Engineer: The target is a G domain-containing protein from the Asgard group.

Target sequence: MPKPYSVITEEIKNALKGKVGEERAREIKRLLKEIHWDVGDYKRLKDKLRRELAEIEKVEQARKASRSRTKTKKSTPQFCVIGAVNSGKSTLINDLAGTKIAVELYPFTTTEPQYGALEYDSISFQLVEIPAIYDGCWNGDKSTLGMIYSTDCLIIIGRTLEDFELVLKELADQNIDLIGERIPDGFTQTIPRKIPAFIVFDKNTEILPSSHLRKIATDNLEEIKQNMIKLVRPVRIYTMNTFNEIEEQPIVFYKDQVTVKEAIQKVYRGKEELFKDAVILEGGPNGRRKRVGIAYELSDKDVIHLTFHK

Starting minibinder: QGKNKDGVWNVFLDIELGDDIKYYFVKVKIDDKGEPVVIDNNIDDATEEEVKEYEERAKEILKEYLAEQ

Modelled complex:
Amino acid sequence: MPKPYSVITEEIKNALKGKVGEERAREIKRLLKEIHWDVGDYKRLKDKLRRELAEIEKVEQARKASRSRTKTKKSTPQFCVIGAVNSGKSTLINDLAGTKIAVELYPFTTTEPQYGALEYDSISFQLVEIPAIYDGCWNGDKSTLGMIYSTDCLIIIGRTLEDFELVLKELADQNIDLIGERIPDGFTQTIPRKIPAFIVFDKNTEILPSSHLRKIATDNLEEIKQNMIKLVRPVRIYTMNTFNEIEEQPIVFYKDQVTVKEAIQKVYRGKEELFKDAVILEGGPNGRRKRVGIAYELSDKDVIHLTFHK
Amino acid sequence: QGKNKDGVWNVFLDIELGDDIKYYFVKVKIDDKGEPVVIDNNIDDATEEEVKEYEERAKEILKEYLAEQ
């Protein structure tokens, strides 16, 4: 005869009380072996334990990965998605990336899952799912926290005010200050660590956190993607080919100031000394036409036609 | 607002190495005498000498930050 459901649930509660990390995972594994019946309420209970075990194992695998982070200076923008348990992190990543398998664009020194790659408006984004946030989740942690503070931006997703307040508190406890804008080039930040971020909320969320960060509903995927562009602040320069046709793919810069000289250096290395003039269409093919010199500062989506001496 | 839980501060270090940047943190506490004491870090790929250097750098950064508050 199986133990009564109420007895088993109380035994599980007592067995797991005060346990975290690997200790908790081991106890869940033990409990799953002790519950032999896999039907009805017992099946639902085992499924709940399996889901928690899987989440813990994800966190513990990340903790055993390299504790420090290394990134190449030239990098695809990385957005870490953070939230409490059942906040919709994986769903958001899948919705933004569609059904594609995540593609690694940066060398990692350890094994970590990649959750998505997004291509939007000629910009590539790396989407990374952070293990669920809970009270004290980073006590003794070195690897998940390293991933967070090295990211380019954070997406904080949640369904309830309490979940948002938990995430915001845990970040603040680590001296992480969230801002709604890109960090300027050359700005060294050691304490507090400033990270661009915004909030994504479920359409059924009744009360949003008291925060200055931009807040976007989960089903507004276009607005989310547009805000990701805004926080990265790319400069996309479209060139004309030898037939005076505008190239479909821009030259992309992730820096505050981009000059005509720098555009030449990226596309026509070695020809900047032969520069004759440049004609700019401001902001796109229908933009105001302007003749400019090599030191001219380009704006996002400018079209450029370059002329060189022989 | 920049204060960590239990009076512990995270000091973040970006170390440039050629084309790469290494991202470290150093957890620092202020003791009863007002002196910074390192209690943890994530520096797992540096020599003992480099770790000591980075830890001293983190202590100085925290002291300067606190003096400005």

Analyst: Every structure and outcome here is predicted; none is measured.

Engineer: Is the binder's K27S mutant expected to bind less well than the starting design?

Analyst: No, better binding is predicted. K27, on the binder's second strand, hydrogen-bonds to target Q174, whereas serine only grazes target K142. Removing a positive charge near that lysine may ease repulsion. This mutant becomes the parent sequence.

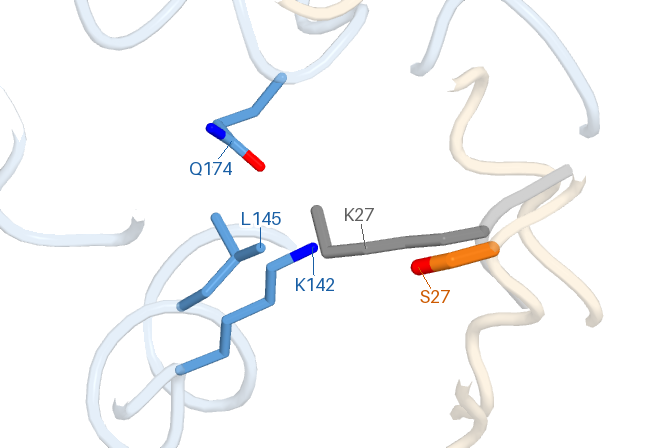
K27S with target K142, L145 and Q174, showing the old side chain in gray, the new in orange and target residues in blue. Throughout, dashed lines are the polar contacts of just the one model drawn; the description keeps to bonds found in a majority of the models.

Engineer: Suppose I introduce D19S+D40N+Y65F. What happens to binding?

Analyst: Predicted binding decreases, so the parent sequence stays. Loop position 19 keeps its backbone hydrogen bond to target K73, and helix position 65 still rests against target I191. On the third strand, N40 loses the aspartate's salt bridge to target R67. That is a plausible cause, but the edits aren't tested separately.

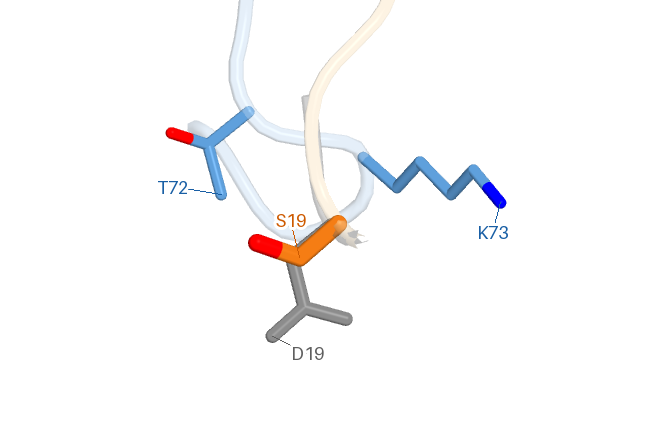
D19S beside target T72 and K73, with the old binder overlaid on the new pose.

Engineer: Does K22S+F25V compromise recognition of the target?

Analyst: Yes, severely, in the predictions. Both edits lie on the second strand. S22 keeps the hydrogen bond to target T70 but loses the packing against it. F25 touches target K142 and Y149, while the smaller valine reaches only Y149. Shortening both side chains probably leaves the strand less snugly seated.

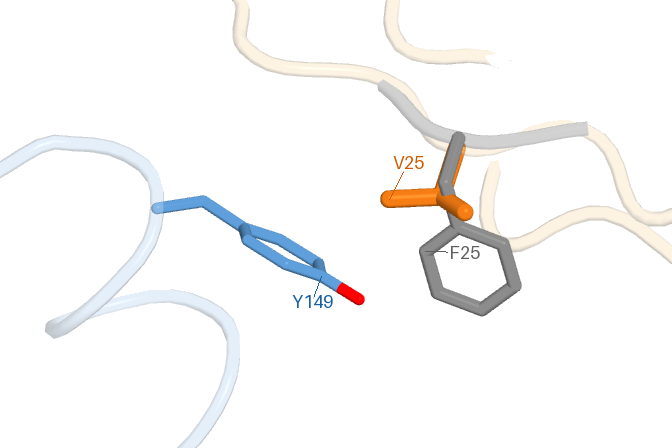
F25V beside target Y149, with the old binder overlaid on the new pose.

Engineer: Quick question: is D44Y predicted to make the binder bind better?

Analyst: No, it is predicted to bind worse. In its loop, D44 hydrogen-bonds to target S66 and S68 and to the backbone of R67 and S68. Tyrosine lies against target Q61, K64 and A65 instead, which apparently doesn't make up for the bonds a compact carboxylate can accept.

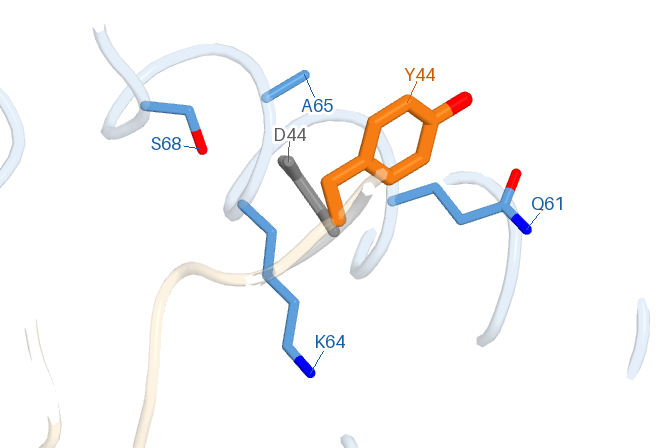
D44Y with target Q61, K64, A65 and S68, the old binder overlaid on the new pose.

Engineer: Is modelled binding better after K3A+E16D+D44K, or not?

Analyst: Not better; the prediction is worse, and the pose shifts. Loop residue K3 only brushes the target, but first-strand E16 forms a salt bridge with target K73, and D44 bonds to target S66 through S68. None of the replacements holds a steady contact. D16 keeps the charge but may lack the reach, though its share of the loss is unknown.

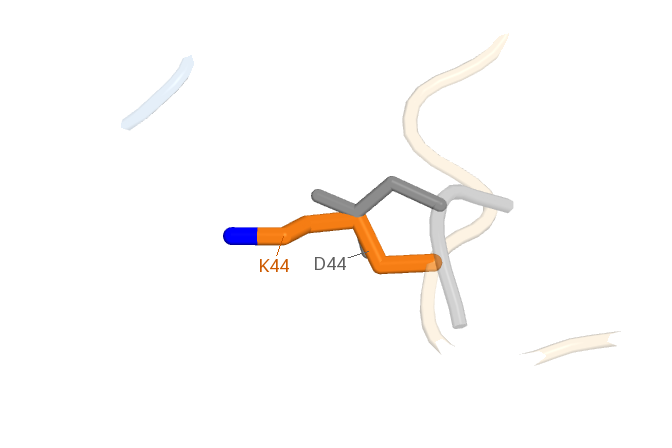
D44K, with the old binder overlaid on the new pose and no target residue near enough to draw.

Engineer: Does the I61S mutant retain less predicted affinity than the parent sequence?

Analyst: Yes, its computed affinity is lower. I61, on the binder's helix, sits against target T190, while serine merely skims target Q189 and I191. A larger hydrophobic side chain probably fits this target loop better and may also steady the binder's own fold.

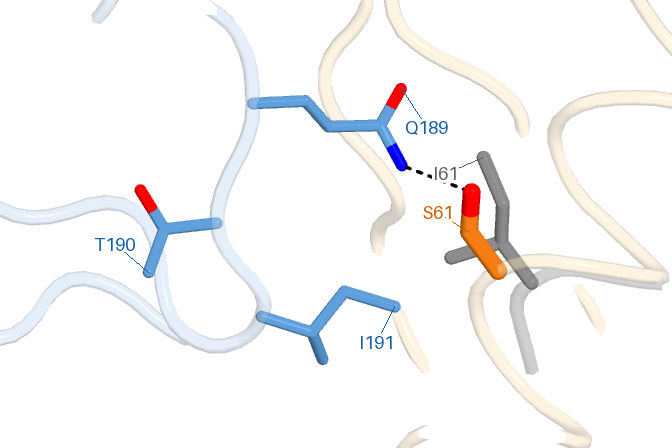
I61S with target Q189, T190 and I191.

Engineer: Is weaker binding expected from G2V?

Analyst: Yes, much weaker binding is predicted. G2, in the binder's opening loop, makes a backbone hydrogen bond to target N175. Valine touches N175 without that bond, and farther away binder Y24 and N42 lose their packing against target S68. The loop may need glycine's small size or backbone freedom.

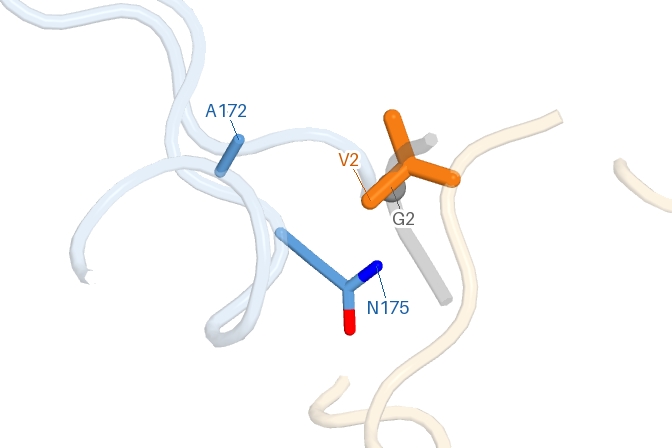
G2V near target A172 and N175, with the old binder overlaid on the new pose.

Engineer: What happens to binding if I introduce K22Q+D44W+I61L?

Analyst: Predicted binding falls sharply. In the parent sequence, these strand, loop and helix positions meet target T70, S66 through S68, and T190, respectively. The mutant can't be placed reliably on the target, so there are no new contacts to explain the loss.

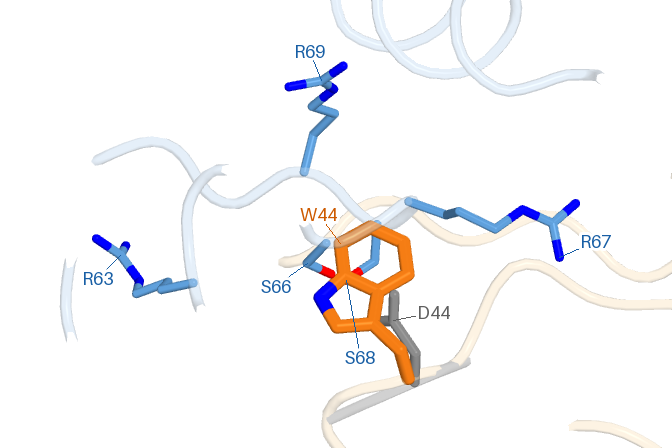
D44W with target R63, S66, R67, S68 and R69, the mutant overlaid on the parent sequence's pose.

Engineer: Does K22Y compromise recognition?

Analyst: Yes, modelled recognition suffers. Tyrosine still leans on target T70 but loses the lysine's hydrogen bond to it, and binder F12 loses its backbone bond to target T190. A stiff ring may suit this strand position less than a flexible, positively charged chain.

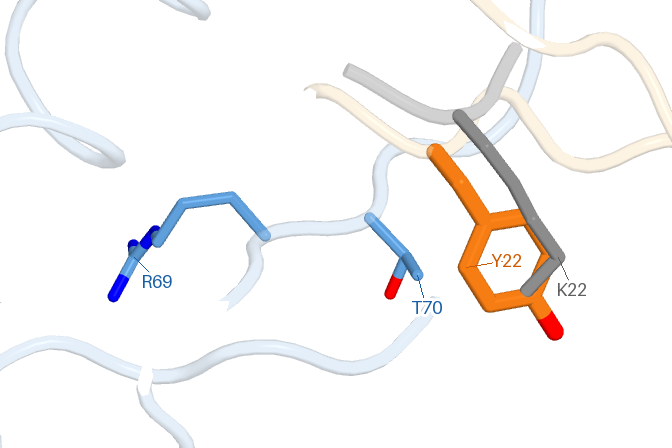
K22Y with target R69 and T70.

Engineer: Is D14N predicted to make the binder bind better?

Analyst: No, it is expected to bind worse. D14, on the first strand, forms a salt bridge with target R193, while asparagine makes no lasting contact. The two side chains are nearly the same size, so the missing negative charge is the likely cause.

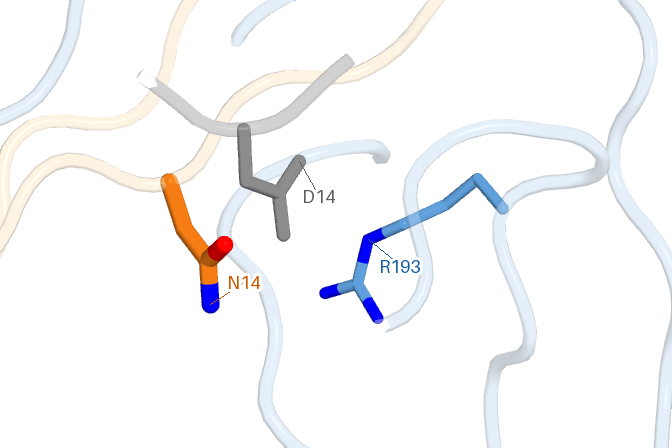
D14N with target R193.

Engineer: Is computed binding better after G2H+V11N+D19N, or not?

Analyst: No, it is predicted to be far worse. Loop residues H2 and N19 keep their backbone bonds to target N175 and K73, respectively. H2 adds contact with target P192, and first-strand N11 meets target I191 more fully than valine does. These local contacts don't explain the drop. However, binder N10 and F12 lose hydrogen bonds to the backbone of target Q174 and T190, suggesting that the edits together disturb the first strand.

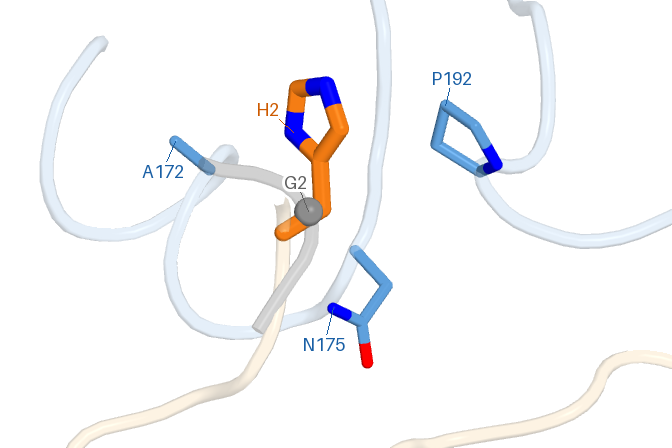
G2H with target A172, N175 and P192.

Engineer: Does the Y24F+F25Y mutant retain less modelled affinity than the parent sequence?

Analyst: No, it is predicted to hold more. The pair moves a hydroxyl between neighboring rings on the second strand. Position 24 still lies against target S68, and position 25 against target K142 and Y149, so the contacts don't explain the gain. Both edits join K27S in the parent sequence.

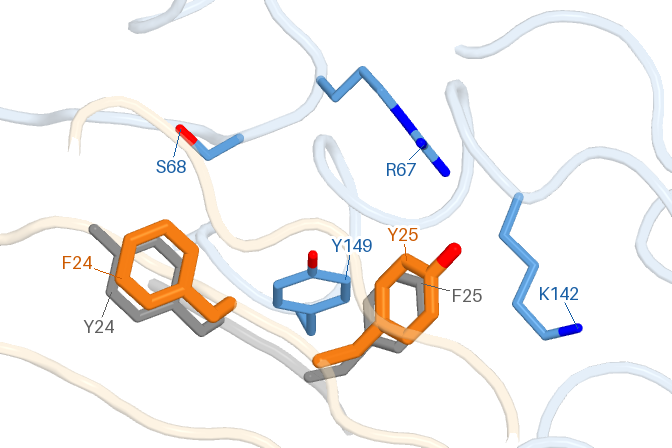
F25Y and Y24F with target R67, S68, K142 and Y149.

Engineer: Is the E16A mutant predicted to bind less well?

Analyst: Yes, weaker binding is expected. E16 lies along target K73 and pairs with its charge, whereas alanine hardly reaches it. Together with the earlier mutant containing E16D, this suggests the position needs both length and negative charge.

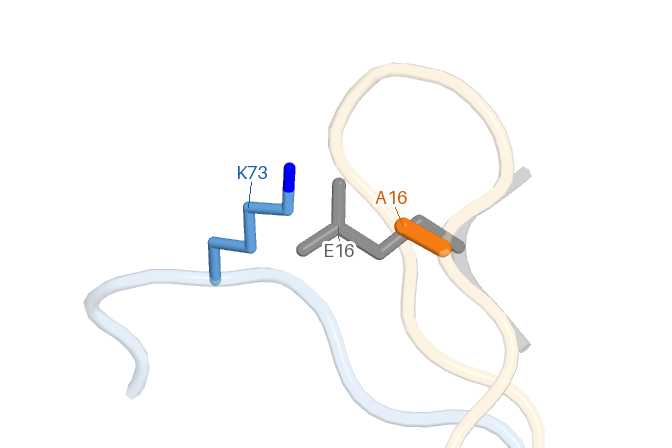
E16A with target K73.

Engineer: Say I introduce I21T. What happens to binding?

Analyst: Modelled binding decreases. Threonine keeps the second strand's backbone bond to target K71 but loses isoleucine's packing against target K73. Binder E16 also loses its salt bridge there. Isoleucine may support the lysine's hydrocarbon stem, holding its charged tip within the glutamate's reach.

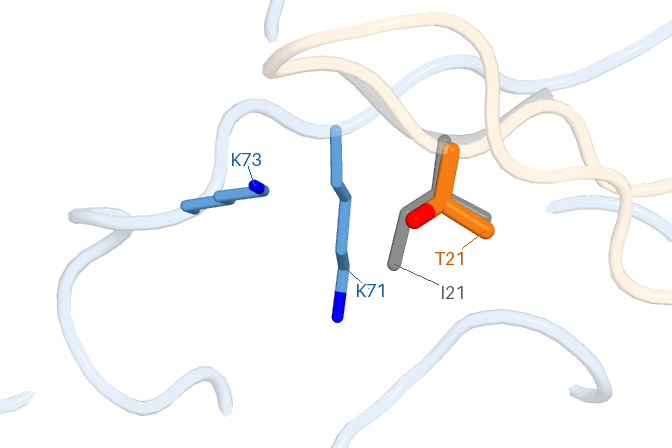
I21T with target K71 and K73.

Engineer: Does V8A+F12Y+K22R compromise recognition?

Analyst: No, predicted recognition improves. On the first strand, Y12 keeps phenylalanine's contacts with target Y149, I176 and R193. It adds a hydrogen bond to the backbone of target Q174, presumably through its hydroxyl, and regains the backbone pairing with target T190. Loop position 8 still only grazes target N175, and R22 rests on target T70 as lysine does. Y12 changes most visibly, but the gain belongs to the trio, and all three enter the parent sequence.

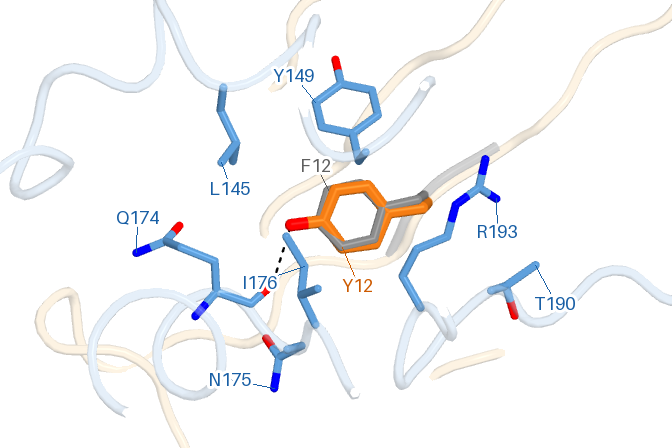
F12Y with target L145, Y149, Q174, N175, I176, T190 and R193.

Engineer: Is Q1W+D14W+I21S expected to make the binder bind better?

Analyst: No, computed binding is much worse. In the parent sequence, terminal Q1 touches target A172, N175 and P192, D14 pairs with target R193, and I21 supports target K73. No dependable pose emerges for the mutant, so its contacts are unknown. Losing the acid at 14 and the hydrophobic group at 21 plausibly contributes, given D14N and I21T.

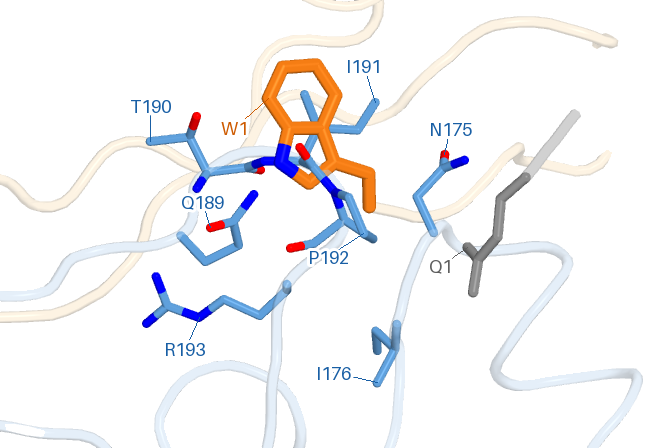
Q1W with target N175, I176 and Q189 through R193, the mutant overlaid on the parent sequence's pose.

Engineer: Is modelled binding better after Y12F+I21T, or not?

Analyst: Not better; it is predicted to be worse. F12 keeps the ring contacts and adds target N175 and T190, but loses the bond to target Q174's backbone, which binder N10 picks up. T21 again lets go of target K73. Since I21T is unfavorable alone, this doesn't establish what the hydroxyl at 12 is worth.

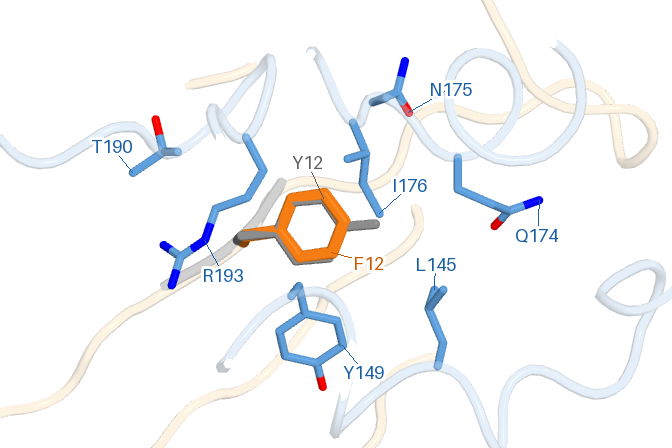
Y12F with target L145, Y149, Q174, N175, I176, T190 and R193.

Engineer: Which design comes out best overall?

Analyst: The one carrying V8A+F12Y+K22R+Y24F+F25Y+K27S. It is predicted to bind far better than the start, and its interface is modelled with confidence.

Final sequence: QGKNKDGAWNVYLDIELGDDIRYFYVSVKIDDKGEPVVIDNNIDDATEEEVKEYEERAKEILKEYLAEQ

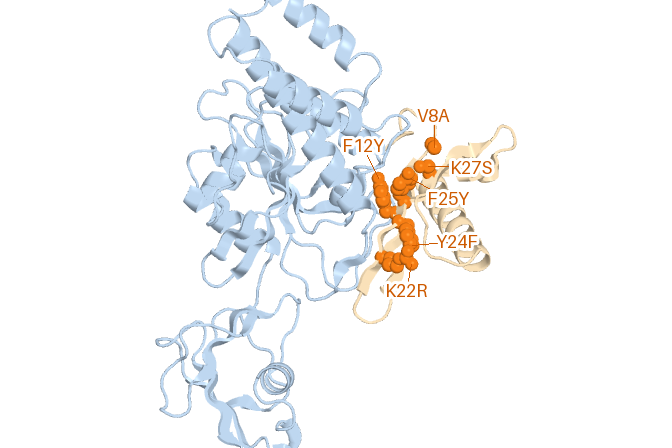
The final complex, with the target pale blue, the binder pale orange and side chains that differ from the start as orange spheres.

Engineer: So what does this target want from a binder?

Analyst: The predictions favor backbone pairing, with binder positions 19, 21 and 23 bonded to target K73, K71 and R69. Beside that, aromatic rings at binder 12, 23 and 25 gather around target Y149. Tyrosine is favored at 12 and 25, and phenylalanine at 24, though each arrives alongside other edits.

They also favor acids facing the target's basic residues: aspartate at binder 14 for target R193, and glutamate at binder 16 for target K73, backed by isoleucine at 21. Elsewhere on the binder, they prefer glycine at 2, lysine or arginine at 22, serine over lysine at 27, and a hydrophobic residue such as isoleucine at 61.

The changes to avoid, by these predictions, are neutralizing those acids, putting small polar residues at 21 or 61, adding bulk at 2, placing tyrosine at 22, and probably removing the ring at 25. Aspartate at 44 is also best kept: every mutant replacing it fares worse, although it makes no steady target contact in the final model.